The target is a CHC2 zinc finger domain-containing protein from Brevibacillus laterosporus.

Target sequence: MRDQLSVEDVKMNVDILDVIQEYVILRKSGRNYVGLCPFHSEKTGSFNVNQQEQFFKCFGCGEGGVVFTFLMKITSEPFAVVLKMLRERQENGIKRVTEGSIKKSTKKLPDKELHQISTSLA

Starting nanobody binder, numbered sequentially: QVQLQESGGGLVQAGGSLRLSCVASGRTSGIDMMVWFRQAPGKERKFVAAINDDGTNYAESVKGRFTISRDNAKNTVHLQMNSLKPEDTAVYYCHSFRWSTAEDYWGKGTQVTVSS

Here is the predicted structure of the unmutated complex.
Amino acid sequence: MRDQLSVEDVKMNVDILDVIQEYVILRKSGRNYVGLCPFHSEKTGSFNVNQQEQFFKCFGCGEGGVVFTFLMKITSEPFAVVLKMLRERQENGIKRVTEGSIKKSTKKLPDKELHQISTSLA
Amino acid sequence: QVQLQESGGGLVQAGGSLRLSCVASGRTSGIDMMVWFRQAPGKERKFVAAINDDGTNYAESVKGRFTISRDNAKNTVHLQMNSLKPEDTAVYYCHSFRWSTAEDYWGKGTQVTVSS
């Protein structure tokens, strides 16, 4: 299968909040989830995850993006590796979510990130 | 499109106070977060304070001395700066972010100079 089809599957089935919470302690704060940024040193929580828009932004250091962006930066892995990680996660997560969870998410990546990811694959 | 304009900068002696304002105009619907940054000569731009519907947030270096606030129309943000120190000397920039388009907006900046 081609990587474009895999990106579309991830876009349809992966929630950025679920992924980021494995790396960052977040608290709900209004429409966002907030915590300490993992990409720069700070004592004040300026790292924000907007679940509705499926986007993170740190107002302290300016880093932002979607789930692919986050994973590439936190793991220091290229896009192809991150895509594989997310496919394997959703296969396991879909299986577990179907078996025991009512909180199946239909979150989607914003179209604006797909241009960034395509450029990264060049 | 959003335009941000800062005002209220100037020269003040150490220990003094200044009140900065940032007025947002244009297509401001959907803008919630307003942020102050500052940039000292030869240094990188640094976070100072932020405000949104859920609260405020401050850099450690200004906590207890600076207060960010927003008017009822949510198009004007203020930074009350008390107990100013020479190290607070910088150009202060207003910033906002539109989540739906991932667009950043910046003002032109206002100079704050704190003399000993």
């Amino acid at each position: 299968m081609r990587d474009q089809l895999s990106v579309e599957d991830v876009k349809m089935n992966v929630d950025i909040l679920d992924v980021i919470q494995e790396y960052v302690i977040l608290r709900k704060s209004g429409r966002n989830y907030v915590g300490l940024c993992p990409f720069h040193s700070e004592k004040t929580g300026s790292f924000n995850v907007n679940q509705q828009e499926q986007f993170f932004k740190c107002f302290g250091c300016g880093e932002g993006g979607v789930v692919f962006t986050f994973l590439m930066k936190i793991t220091s892995e290229p896009f192809a590796v991150v895509l594989k990680m997310l496919r394997e996660r959703q296969e396991n997560g879909i299986k577990r979510v179907t078996e025991g969870s009512i909180k199946k998410s239909t979150k989607k990546l914003p179209d604006k990130e797909l241009h960034q990811i395509s450029t990264s694959l060049a | 499109q959003v335009q941000l304009q800062e005002s209220g900068g100037g020269l003040v002696q150490a220990g003094g106070s200044l009140r900065l304002s940032c007025v947002a105009s244009g297509r401001t619907s959907g803008i919630d977060m307003m942020v102050w940054f500052r940039q000292a000569p030869g240094k990188e731009r640094k976070f100072v304070a932020a405000i949104n519907d859920d609260g405020t947030n401050y850099a450690e270096s200004v906590k207890g001395r600076f207060t960010i606030s927003r008017d009822n129309a949510k198009n004007t943000v203020h930074l009350q700066m008390n107990s100013l120190k020479p190290e607070d000397t910088a150009v202060y920039y207003c910033h906002s972010f539109r989540w739906s388009t991932a667009e950043d907006y910046w003002g032109k900046g206002t100079q704050v100079t704190v003399s000993s």

All structures and changes in binding described here were computed, not measured.

The first design made M33T+A102R in the binder. M33, in CDR1, had packed against target F59, and A102, in CDR3, against target F55 and K112. Per the model, the pair probably boosted affinity, and it became the working design. T33 kept the F59 contact, while R102 lay against F55 and hydrogen-bonded to the backbone of target E53. Either the smaller threonine or the added bond could have helped.

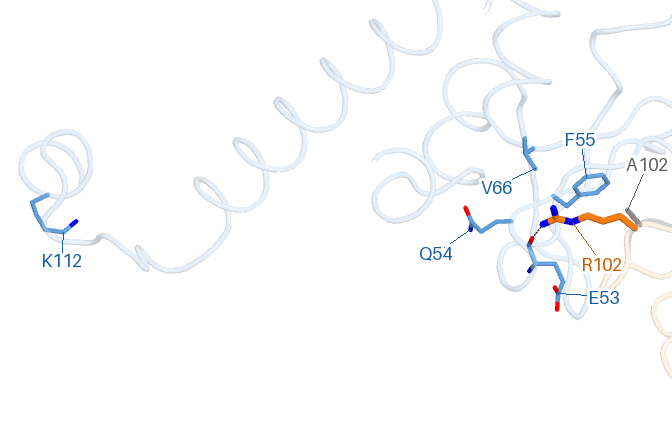
A102R near target E53, F55 and K112, with the old side chain gray, the new one orange and target residues blue. The close-ups each come from a single predicted structure, whose polar contacts are dashed; the text counts only contacts that most of the models share.

N57D+R102E replaced that arginine and a CDR2 asparagine that touched target T44 and bonded to the backbone of target G45. The variant was predicted to be strongly affinity-reducing. D57 preserved both contacts, but E102 lost the backbone bond, which its carboxylate could not donate. Added negative charge near target E53 may also have hurt.

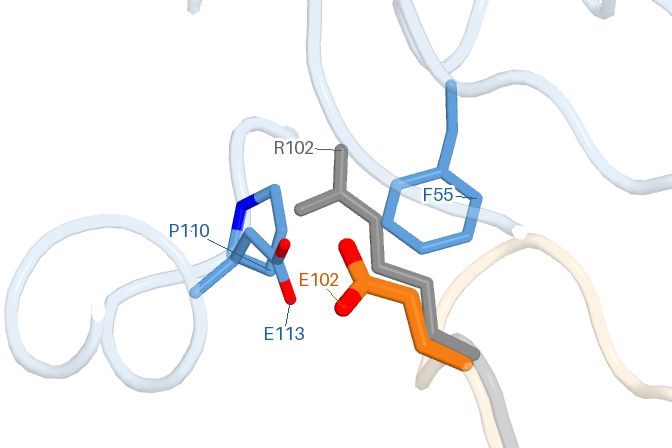
R102E near target F55, P110 and E113, with the old binder overlaid on the new pose.

In S29I+T33Q+D104E, binder S29 had lacked a steady contact, T33 had touched target F59, and D104, in CDR3, had formed a salt bridge with target K57. Together the substitutions gave a severely compromised predicted affinity. Q33 and E104 kept those partners and I29 found none, but the pose shifted, possibly to accommodate the longer side chains.

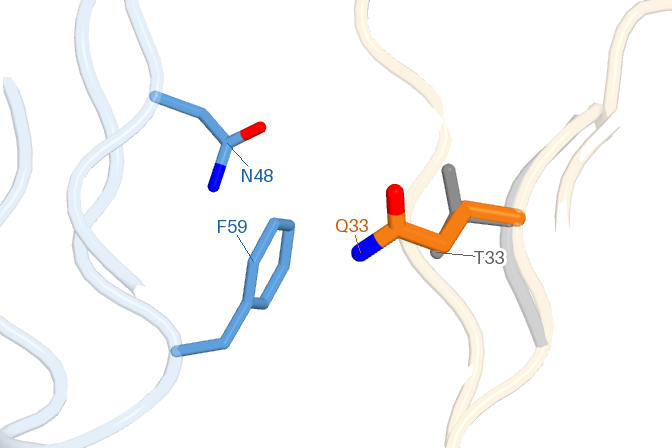
T33Q near target N48 and F59, with the old binder overlaid on the new pose.

V35A+N57Q altered a CDR1 valine resting on target F59 and the asparagine beside target T44 and G45. The computed verdict was detrimental. A35 no longer reached the aromatic ring, and Q57 traded its predecessor's contacts for target S46. Lost hydrophobic packing and the lost backbone bond were both plausible costs.

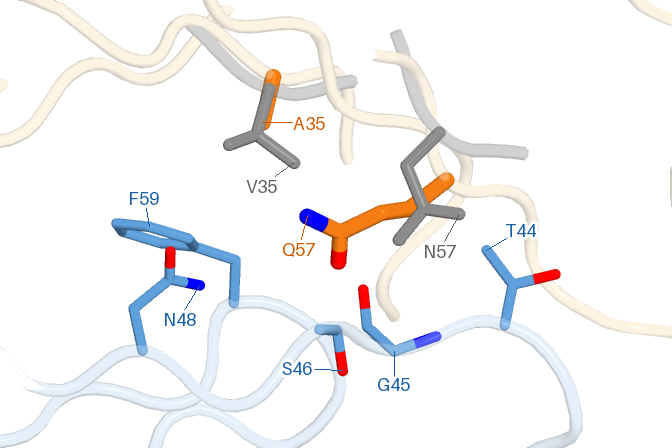
N57Q and V35A near target T44, G45, S46 and F59.

D32G removed a CDR1 side chain that formed a salt bridge with target R31. Predicted binding worsened. G32 made no lasting contact, and binder D54 lost its bond to the backbone of target G30. Leaving R31 without a side chain to rest against, or loosening the loop, probably accounted for the loss.

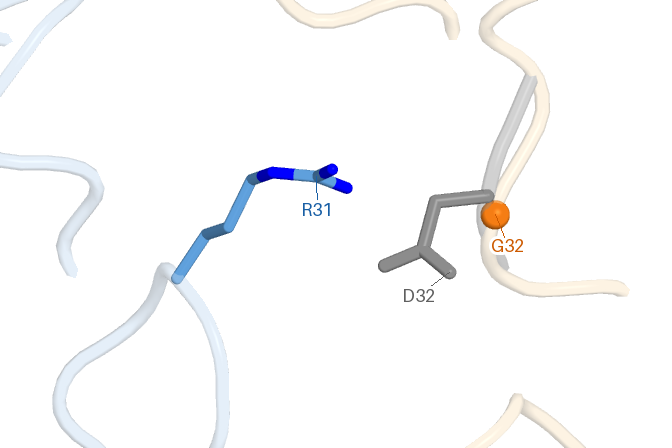
D32G beside target R31.

T33V+N57S changed the threonine on target F59 and the asparagine at target T44 and G45. A decline in predicted binding followed. V33 still met F59, though without a hydroxyl, while S57 only grazed its neighbours, apparently too short to keep the backbone bond.

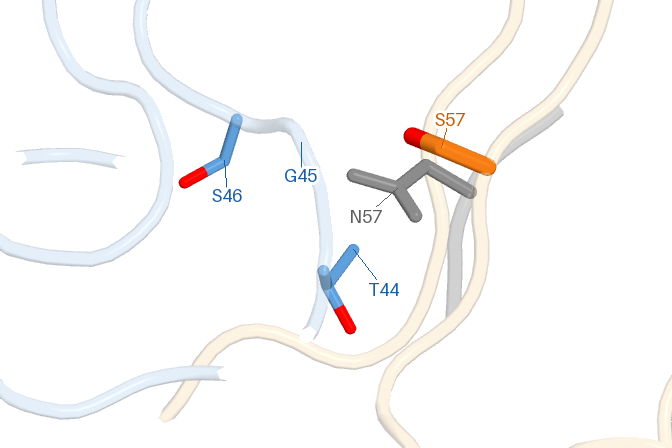
N57S near target T44, G45 and S46.

D32E+S100R+D104Y replaced the salt-bridge partners of target R31 and K57, along with a CDR3 serine that brushed target E53. Per the model, affinity probably fell sharply. E32 retained its bridge and R100 lay against E53, but Y104 offered K57 packing without a countercharge, the most evident chemical loss.

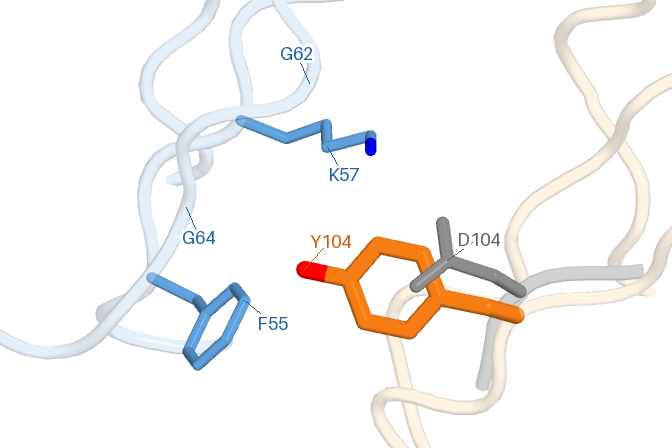
D104Y near target F55, K57 and G64.

D53Y changed a CDR2 residue with no consistent target contact. The variant was modelled as roughly affinity-neutral and was not retained. The tyrosine also found no partner, which probably explained the indifference, although binder D54 gained a hydrogen bond to target S29.

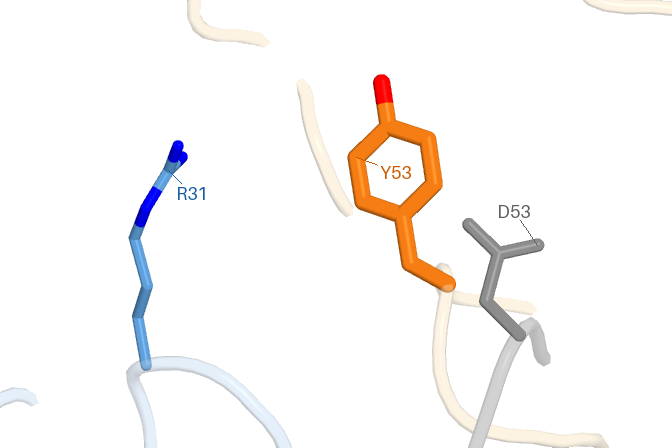
D53Y near target R31.

N57I+S100I+D104Y replaced the polar residues facing target T44 and G45, E53, and K57, respectively. Predicted affinity was badly compromised. I57 touched target T44 and S46, I100 touched E53, and Y104 touched K57. Packing, even with a new bond from binder H95 to K57, apparently could not repay the lost backbone bond and salt bridge.

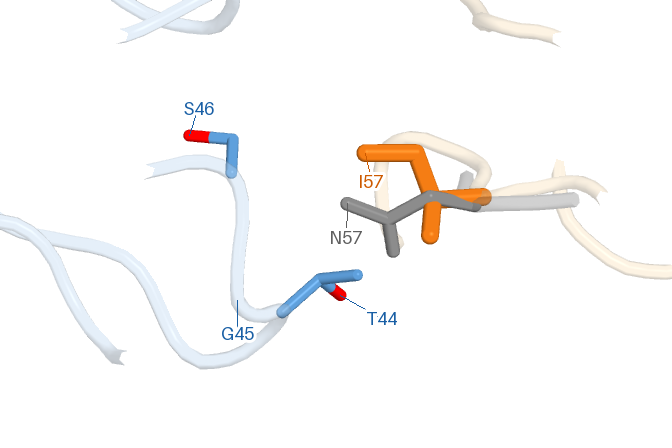
N57I near target T44, G45 and S46.

G55A added a methyl group at a CDR2 position that had made no steady contact. The computed verdict was beneficial, and this became the working design. A55 settled against target S29, to which binder N52 now hydrogen-bonded. Framework F47 moved from target G60 to T44 and S46, and binder D54 released target G30. The methyl may have filled a small gap and steadied the loop.

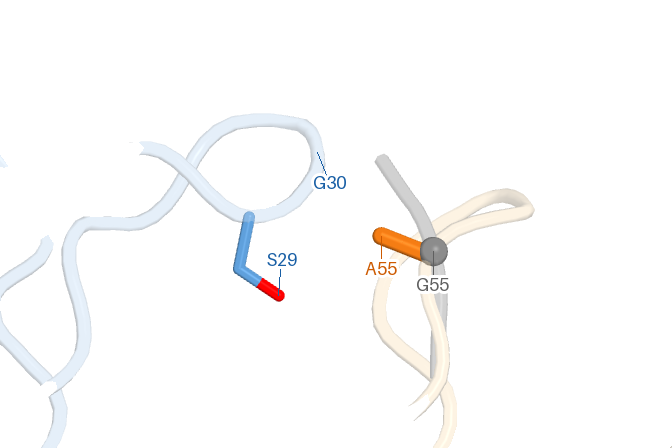
G55A near target S29 and G30, with the old binder overlaid on the new pose.

T33M returned the threonine on target F59 to the original methionine. Predicted binding worsened. M33 reached target N48 as well as F59, but binder N52 lost its hydrogen bonds to target S29 and N32. The longer side chain seemed to disturb a neighbouring polar network worth more than its extra contact.

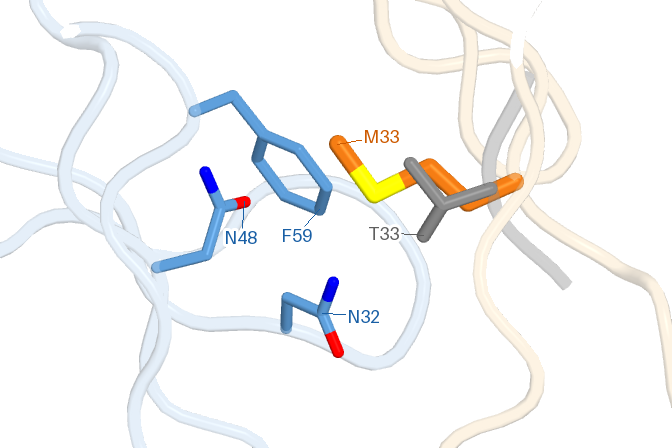
T33M near target N32, N48 and F59, with the old binder overlaid on the new pose.

H95M+R102M+D104E changed CDR3, where H95 had packed on target F59, R102 had engaged target F55 and the E53 backbone, and D104 had paired with target K57. The result was a predicted improvement, adopted as the working design. M95 kept F59 and E104 kept the salt bridge. M102 gave up the backbone bond but spread across target F55, K57 and G64, while binder N57 lost its bond to target G45. Flexible nonpolar chains may have suited these aromatic surfaces, though no substitution was isolated.

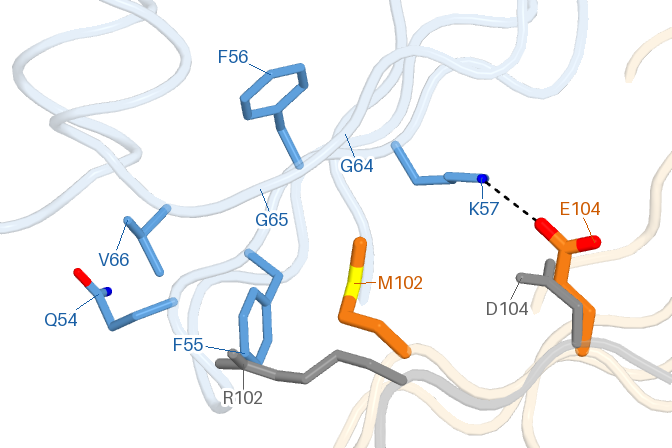
R102M and D104E near target F55, K57 and G64.

In D53Y+Y58S+M102L, binder D53 had by now touched target G30 and held R31 by a salt bridge and a backbone bond. Binder Y58, in CDR2, had skimmed target T44, and M102 had spanned target F55, K57 and G64. Per the model, affinity probably dropped. S58 remained marginal, Y53 merely packed on R31, and the branched L102 reached only F55. Bonds from binder T33 and N52 were also lost, so the cost may have been shared.

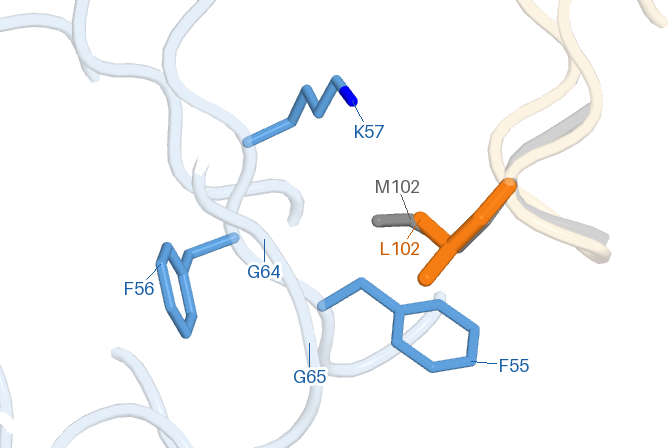
M102L near target F55, K57 and G64.

D32E+A59V+S100A varied the aspartate paired with target R31, a CDR2 alanine grazing target T44, and the serine now against target E53. The variant was predicted to be about affinity-neutral and was set aside. V59 and A100 kept similar contacts, and binder W99 slipped off target F59. E32 packed on R31 without a salt bridge, suggesting that this charge pair was dispensable.

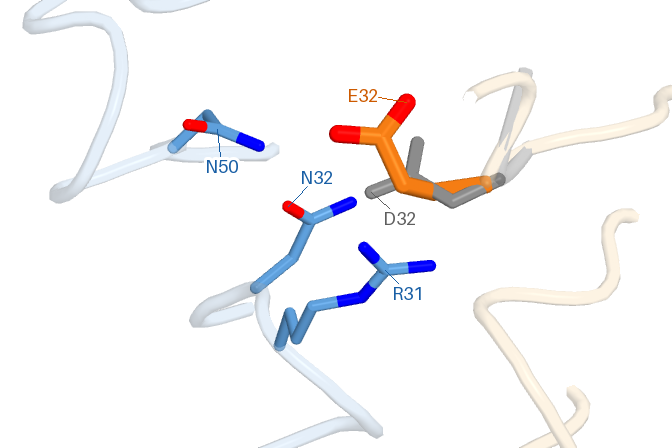
D32E near target R31, N32 and N50.

Y58D+S100P replaced the tyrosine at the edge of target T44 and the serine on target E53. Predicted affinity was compromised. The D58 backbone bonded to T44 and P100 still touched E53, but binder N57 lost a bond to target R27 and binder W99 lost target F59. Proline may have constrained the loop carrying that tryptophan, although the same F59 contact had vanished harmlessly in the preceding design.

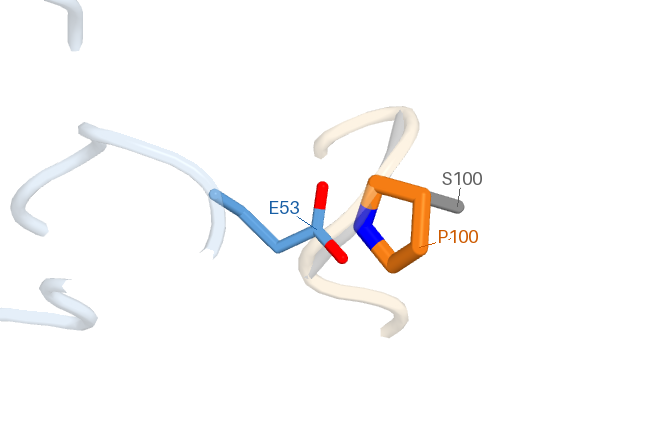
S100P beside target E53.

D32Y+A55T+S100N changed the binder residues lying against target R31, S29 and E53, respectively. The computed verdict was essentially inconsequential, and the working design stood. All three kept those neighbours, with Y32 bonding to target N50 and T55 to the backbone of target G30. These bonds may have offset the lost salt bridge.

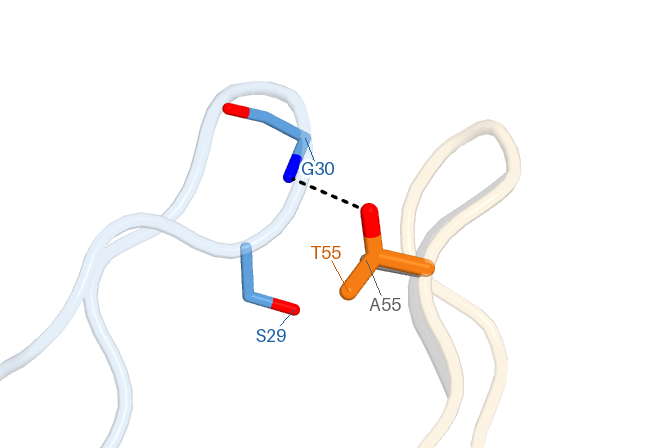
A55T near target S29 and G30.

Y58D+W99L+S100R altered the residues by target T44 and E53, together with the CDR3 tryptophan that nestled among target N32, N48, N50, E53 and F55, F56, K57 and F59. Predicted binding worsened greatly. The complex could not be placed reliably, so new contacts were unknown. Loss of the broad indole ring was the likeliest cause, though both accompanying substitutions had appeared in other unfavorable designs.

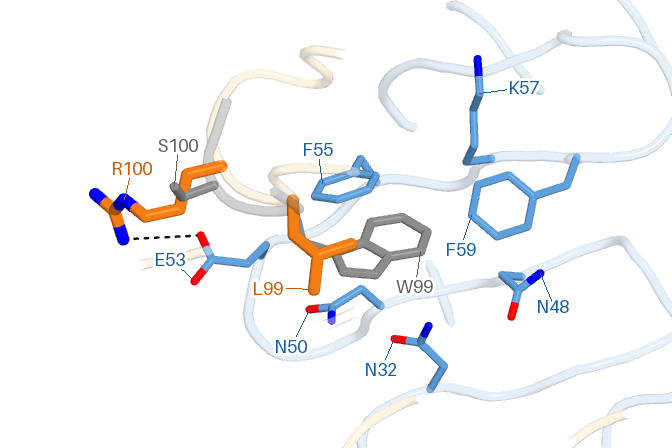
W99L and S100R near target N48, E53, F55, K57 and F59.

Y58W enlarged the binder ring that skimmed target T44. There was no appreciable shift in predicted binding, and it was not kept. W58 stayed peripheral, probably leaving its extra surface unused, while binder N57 exchanged a bond to target R27 for one to the target G45 backbone.

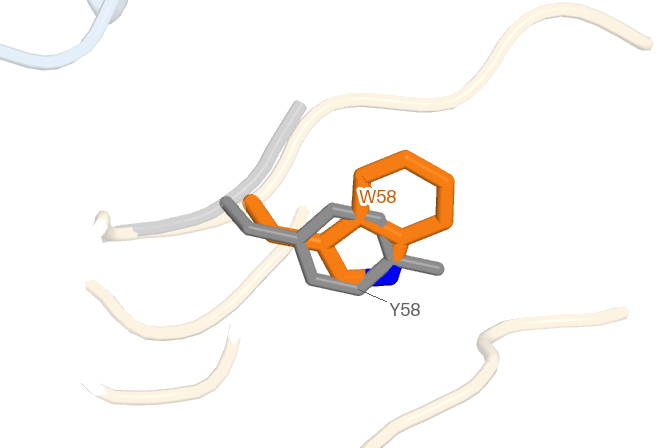
Y58W, with no target residue close enough to be drawn.

The best design overall carried M33T+G55A+H95M+A102M+D104E. It had a confidently modelled interface and was predicted to bind far better than the starting nanobody.

Final sequence: QVQLQESGGGLVQAGGSLRLSCVASGRTSGIDTMVWFRQAPGKERKFVAAINDDATNYAESVKGRFTISRDNAKNTVHLQMNSLKPEDTAVYYCMSFRWSTMEEYWGKGTQVTVSS

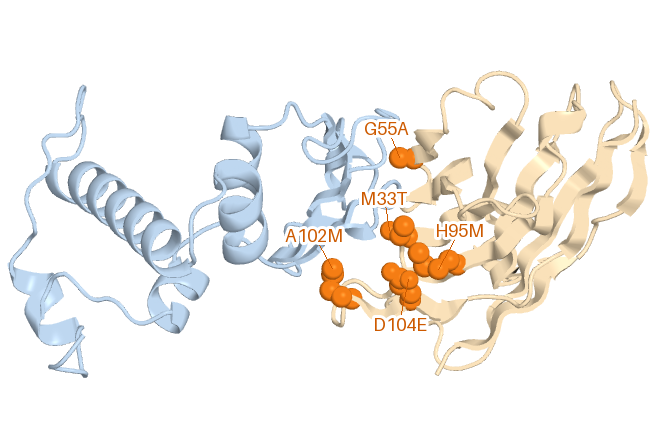
The whole final complex, with the target pale blue, the binder pale orange and side chains that differ from the start as orange spheres.

The predictions favor a binder that surrounds target F59 with nonpolar surface from T33, V35, F37, F47, M95, F97 and W99, with that tryptophan also spanning the adjacent strands. They favor a long, unbranched side chain at binder 102 against target F55, and an acid at binder 104 for target K57, although these preferences came from combined substitutions.

Around target S29 to N32, they favor a compact threonine at binder 33, a small side chain rather than glycine at binder 55, and intact polar contacts from binder N52 and D53. Asparagine appeared best kept at binder 57, since every design replacing it fared worse, though none changed it alone. Binder 32, 58, 59 and 100 tolerated some variation. The changes to avoid, by these predictions, are glycine at binder 32, bulk at 33 and, less certainly, shrinking 35 or 99, proline at 100, an acid at 102 and loss of the charge at 104.